# Pairing a minibinder with a strand edge of FcuA

A phenylalanine closes the target chain shown here, its ring sitting at the tip of the last beta strand. The target is the ferrichrome receptor FcuA from Pseudomonadota, and the starting design was an 83-residue minibinder modelled against that strand. All structures and outcomes below are model predictions, so experiments might show different effects on binding.

Target sequence: MSGKEQGKERNRGIEFNAYANLLEGTLRPSFGFTYNKAKLINFPTYADKIVNGIQVTSPRWIAKAAIEWDTPFIKNLTLNSAIQYYGKSYQDAAANYRLPSYTTVDFGAKYIVKVGEKQNVTLRAGIENAFNKYYWQVQRGLYDRSFAVLGMPRTYWANVEYSF

Starting binder: GARAARLRAAGRALMARLFAFFPRRGYRARMRVRRRPGDDDDDEDVTVIVTVLPPDRRYLFTFVFEARGANPLRFSLRIIPLG

Folding the sequences together gives this model.
């Protein structure tokens, strides 16, 4: 048994991505989705059992869209938004416990201040999960154990970046 | 260079002052410091994280200072409502 047999994740799926530059590159939408049916093959468990089943850490369907906009009314100001859809997922490999799908929306802004010939200050701020969607995620524990945990709530953030 | 090193040291000192300030006011605070060797010069990657929980426990504040290589320098704040 010395490491010749180890668990594997077999993935079967489709991925699509699209990106555009509109309005002379000032409006940049993007969209992508993945469908991934992952199966655990010969995966060792906490009790040294080998299991085959549905991978329990991610949903089959994930779709994301985002947009960035260099505003015409304020130079060096970029607004952005993103929406993420996560389909149903399973807490257990036998698919007995199903977690509902969810969608979150983010907003953000970036402002660049040129403070010298090579020096910039970039200000960013935003809101993640702007509508405060309560959702569950599957988190892997030790070995093949999984738990449902509450996803991050609406979160506010800001940063200042100095480059020189 | 010497300027980058001074700014990194100033950022670390600022984060240490934040970490020391809050417990004296009844806030719970934790500090984590991560360092990674830099590429071909003396500069290293530094991340300092200070997490603060007010006594009423209604919010979680996370302050992060990051210096990656010689530049840029980044200071961040996240505010997470807990109830």

In the starting model, binder strand 4 ran alongside the target strand. Binder residues L73, F75, L77 and I79 made backbone hydrogen bonds to the target's Y162, V160, A158 and Y156, respectively. The terminal phenylalanine, F164, was surrounded by A4 and L7 from binder helix 1 and by N71 and L73. On the other face of the sheet, binder R74 and R78 formed salt bridges with target E161 and E128, while binder I80 rested against M152, P153 and T155.

Each mutant was made from the best design so far, called the baseline, and compared with it. Every replacement was in the binder.

## The two ends of strand 4

A70S left predicted affinity about where it was. A70, in the loop leading into strand 4, had only grazed target F164, and the serine made no lasting contact with the target. Elsewhere, binder R74 gained some packing against E161. So marginal a position probably had little to lose from an added hydroxyl, and the starting design remained the baseline.

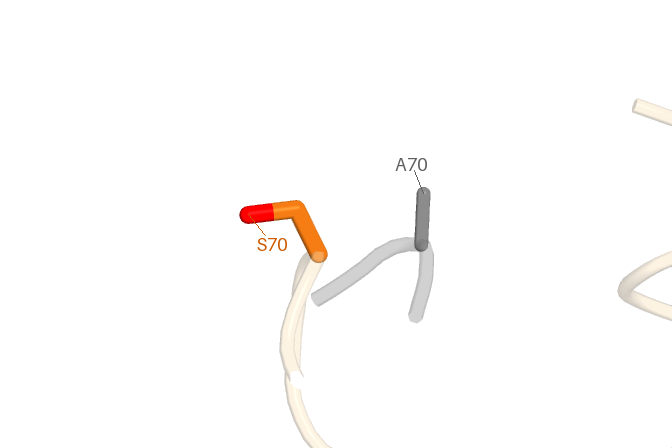
A70S, with the old side chain in gray and the new one in orange; target residues, blue in these close-ups, are too distant to be drawn here. Here and below, any dashes link polar atoms that lie close in one sampled model; a bond that most other predictions lack is treated as absent in the text.

With P81S, computed binding went down sharply. The proline, at the opposite end of the strand, had brushed the target's P153, R154 and Y156, whereas the serine mutant could not be placed on the target with confidence. Serine is small and leaves the backbone more flexible, so it may have removed a restraint without offering enough in exchange. The light original contacts did not explain so large a loss, however. The replacement was dropped.

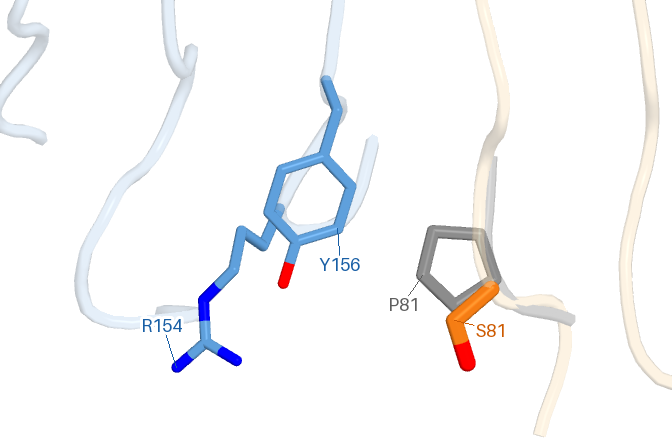
P81S laid onto the earlier design's pose, beside target R154 and Y156.

## Around F164 and E161

The mutant combining L7T, N71Y and R74K was a much poorer predicted binder. L7 had packed against target F164, which the shorter threonine hardly reached. N71 had packed on the same residue and hydrogen-bonded to its backbone, while the tyrosine held no steady contact. K74 still lay against N159, but it lost the arginine's salt bridge to E161, along with its close approach to the like-charged target R124.

Lysine keeps the positive charge but lacks arginine's broad, hydrogen-bonding guanidinium group, which may be why the bridge did not survive. Any of the three replacements could have contributed to the drop, and none was kept.

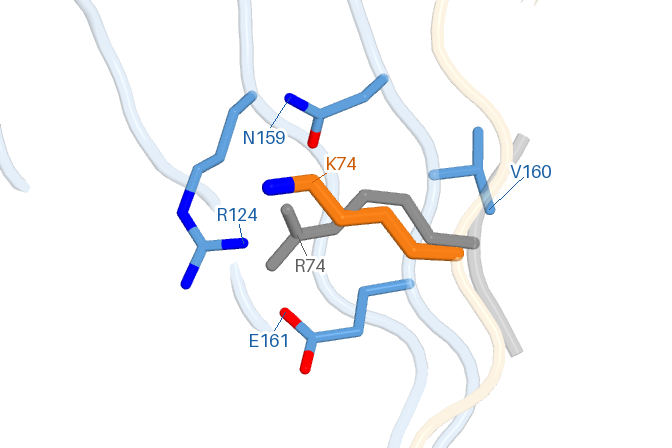
R74K, shown with target R124, N159, V160 and E161.

N71Q on its own was predicted to be harmless. The glutamine, one methylene longer, gave up both the hydrogen bond and the packing that asparagine had made with F164. Binder P72 also lost its packing on target E161, while R74 gained some. This suggested that the N71 contacts were dispensable, at least with a similar polar side chain in its place. The baseline did not change.

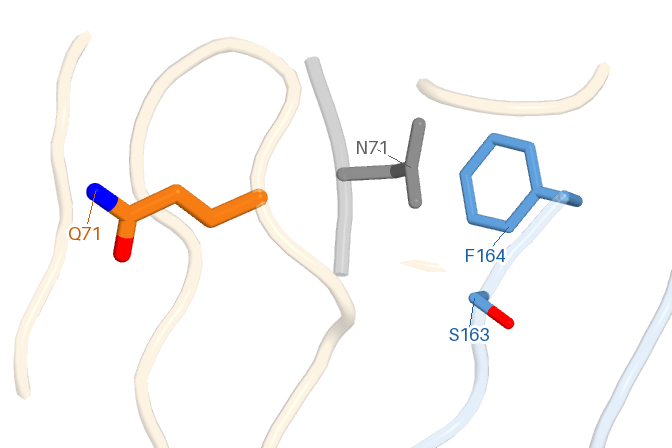
N71Q next to target S163 and F164.

Predicted affinity fell when N71L, R74Y and I79L were made together. L71 no longer engaged F164, and binder P72 came away from E161. Y74 lay against target N159 and E161, but a neutral ring could not replace the arginine's salt bridge. L79 preserved the isoleucine's backbone hydrogen bond and packing with Y156.

Since N71Q had shed the same F164 contacts at no evident cost, the missing salt bridge was a reasonable suspect, although no mutant isolated it. These replacements were discarded too.

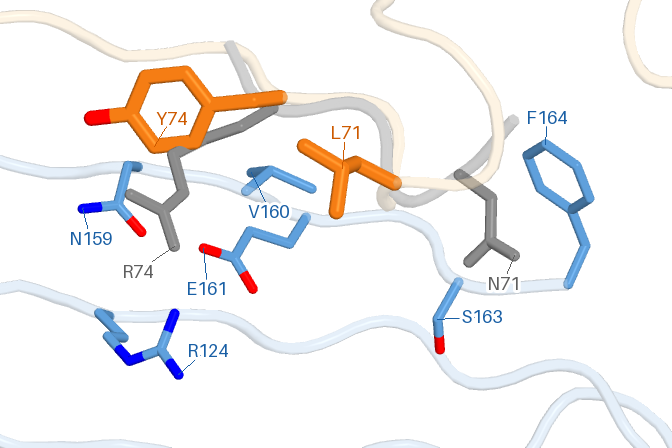
R74Y and N71L, with target R124, N159, V160, E161, S163 and F164.

## Along strand 4 and its entry loop

L77Y was predicted to be very harmful. The only steady link from L77 to the target had been a backbone hydrogen bond with A158, and with tyrosine the model found no convincing arrangement of the complex. A tyrosine backbone can make the same bond, so the contacts did not account for the result. The larger ring and its hydroxyl may have fitted poorly against the binder's own structure, disturbing the strand. Leucine stayed.

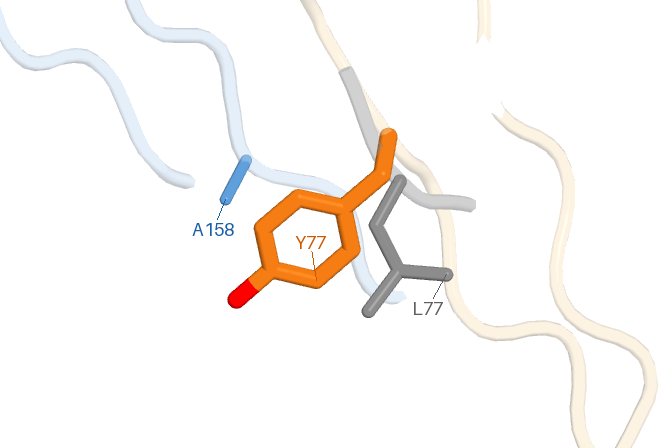
L77Y opposite target A158.

Computed binding also went down steeply with I79E. Isoleucine had both paired with the backbone of target Y156 and packed against that residue; the glutamate mutant had no reliable docked position. Beta-branched, nonpolar side chains suit strands and cover aromatic surfaces well. Glutamate favors strands less and is costly to shield from water, which plausibly made it a poor neighbor for the tyrosine ring. It was not carried forward.

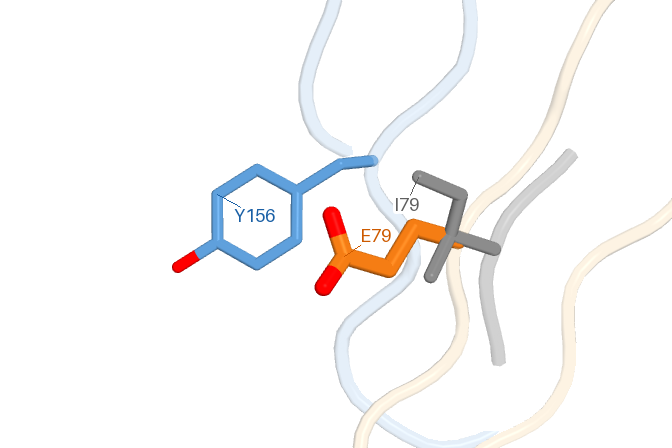
I79E beside target Y156.

A70K made no appreciable difference to predicted affinity. The alanine's faint touch on F164 disappeared, and the lysine found no stable partner on the target. With both a small polar residue and a long charged one tolerated, this loop position appeared to lie outside the working interface. The baseline kept its alanine.

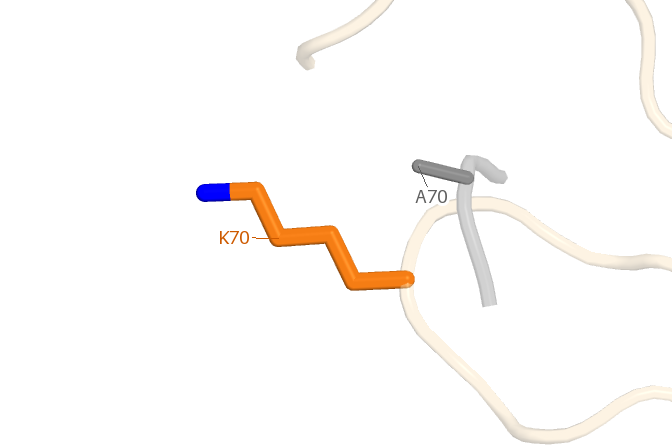
A70K with the old binder laid onto the new pose and no target residue near enough to be drawn.

## Around Y156 and Y162

I79V was predicted to be harmless. Valine retained the backbone hydrogen bond and the packing with target Y156. It is one carbon smaller than isoleucine but still nonpolar and beta-branched, so set against I79E it suggested that the character of this side chain mattered more than its exact size. It offered no clear gain, and isoleucine was retained.

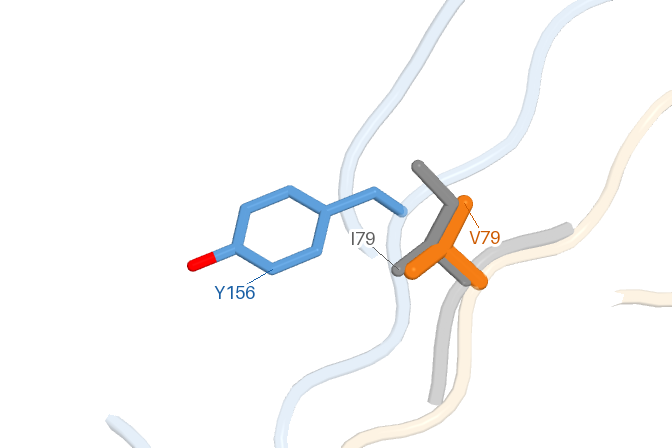
I79V beside target Y156.

Combining L7H, I79V and P81A gave a poorer predicted binder. H7 packed on target Y162 as well as on F164, the leucine's partner, and V79 again held its contacts with Y156. A81, which has the backbone NH that proline lacks, exchanged the proline's glancing contacts for a backbone hydrogen bond to target R154.

The contacts looked richer and so did not explain the decline. As I79V had been neutral alone, the likelier causes were the more polar histidine among aromatic rings, the alanine at the strand's end, or both. The baseline stood.

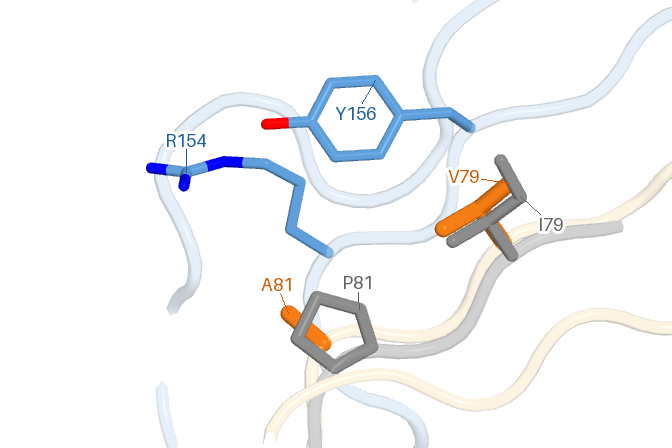
I79V and P81A, with target R154 and Y156.

P81Y was predicted to be harmful. Where proline had made only slight contact, tyrosine packed on target Y156 and hydrogen-bonded to its backbone, and the binder shifted. Binder L73 now paired with F164 and F75 with Y162, each two residues along from its original partner, and binder S76 packed on E161. Meanwhile binder A4 lost F164, and P72 lost E161 and S163. The strand seemed to have slipped in register, with the new contacts failing to repay those given up. The tyrosine was not kept.

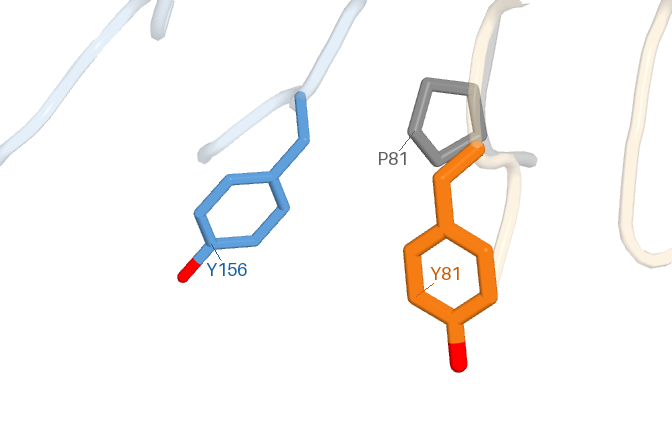
P81Y near target Y156, with the old binder laid onto the new pose.

Computed binding went up with T51V, L73V and F75L together. Position 51, on binder strand 2, had no steady target contact before or after. V73 kept the backbone bond to target Y162 and packed on that tyrosine, whereas leucine had packed on F164. L75 preserved the phenylalanine's backbone bond to V160, and binder R74 gained packing on E161.

Valine may have steadied the strands, or the smaller side chains at 73 and 75 may have let the sheet settle more neatly, but the credit could not be divided. This mutant became the baseline.

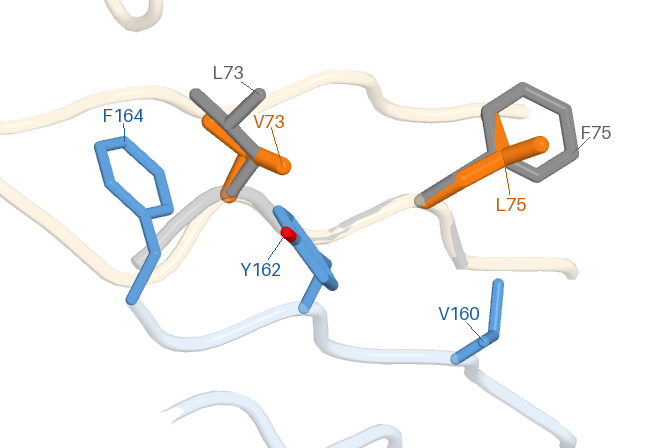
L73V and F75L, shown with target V160, Y162 and F164.

## The charged flanks of the strand

On this new baseline, P81F left computed binding essentially unchanged. In place of the proline's light touch near R154, phenylalanine formed a backbone hydrogen bond with target Y156 and packed on Y156 and W157, with the binder in a different pose. Both aromatic residues tried here had thus moved the binder without improving the prediction. Their outcomes could not be attributed to tyrosine's hydroxyl alone, because the baselines differed. Proline stayed for the next mutant.

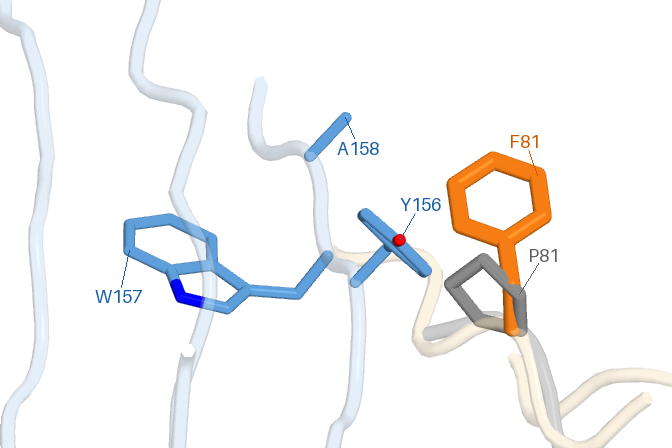
P81F with target Y156, W157 and A158, the old binder laid onto the new pose.

Predicted affinity rose with P81D. The proline had only skimmed target R154, but aspartate hydrogen-bonded to its backbone, packed against it and formed a salt bridge with its side chain. Binder R78 also gained packing on T155, while R74 lost its packing on E161.

Alanine had made the backbone bond too, in a mutant that fared worse, and serine had fared badly, so simply removing proline seemed insufficient. The likeliest advantage was a short acidic side chain meeting the arginine's positive charge. D81 joined the baseline.

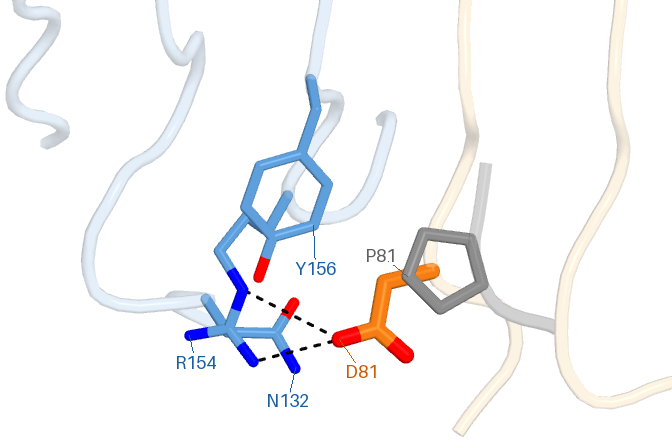
P81D among target N132, R154 and Y156.

P72R produced a better predicted binder. The proline had rested against target E161 and S163; arginine gave up S163 but packed on E161 and formed a salt bridge with it. Binder N71 gained a backbone-to-backbone hydrogen bond with F164, and R74 regained its packing on E161. The glutamate was now held by both R72 and R74. The added charge pairing probably helped, and removing proline may also have let the strand pair further toward the target's terminus. R72 was kept.

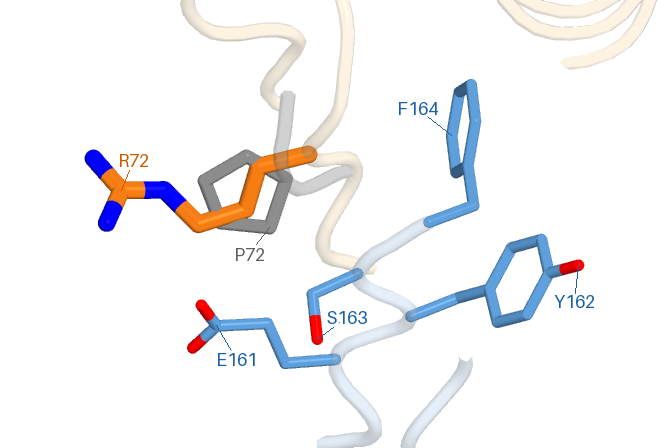
P72R beside target E161, Y162, S163 and F164.

## What the FcuA strand edge asks of a binder

The best design overall carried T51V, P72R, L73V, F75L and P81D. It was a far better predicted binder than the start, with a confidently modelled interface in which binder R3 also hydrogen-bonded to Y162 and packed on F164.

Final binder: GARAARLRAAGRALMARLFAFFPRRGYRARMRVRRRPGDDDDDEDVTVIVVVLPPDRRYLFTFVFEARGANRVRLSLRIIDLG

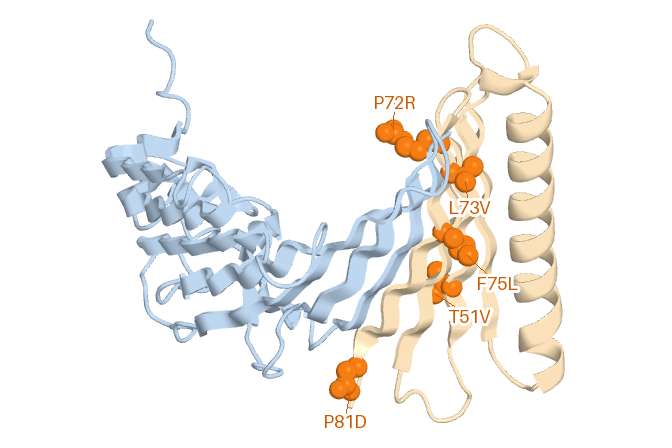
The whole final complex, with the target in pale blue, the binder in pale orange and side chains that differ from the start as orange spheres.

The predictions favored a continuous binder strand, with positions 71, 73, 75, 77, 79 and 81 pairing through the backbone with target F164, Y162, V160, A158, Y156 and R154. Its middle suited moderately sized nonpolar side chains: valine at 73, leucine at 75 and 77, and isoleucine or valine at 79. Binder A4 and L7 covered the terminal aromatic patch, and I80 lay against the target's M152 and P153 loop, although none of these three was tested alone.

Around that core, the models favored complementary charges: arginine at binder 72 and 74 for target E161, and aspartate at 81 for R154. The arginine at 78, never varied, bridged to E128. Position 70 was permissive, and 71 accepted glutamine.

The choices to avoid, by these predictions, were tyrosine at 77, glutamate at 79 and serine at 81, along with aromatics at 81, which displaced the binder for no gain. Replacing L7 or R74 also called for caution, since every mutant that did so was a poorer predicted binder, though always with other replacements present.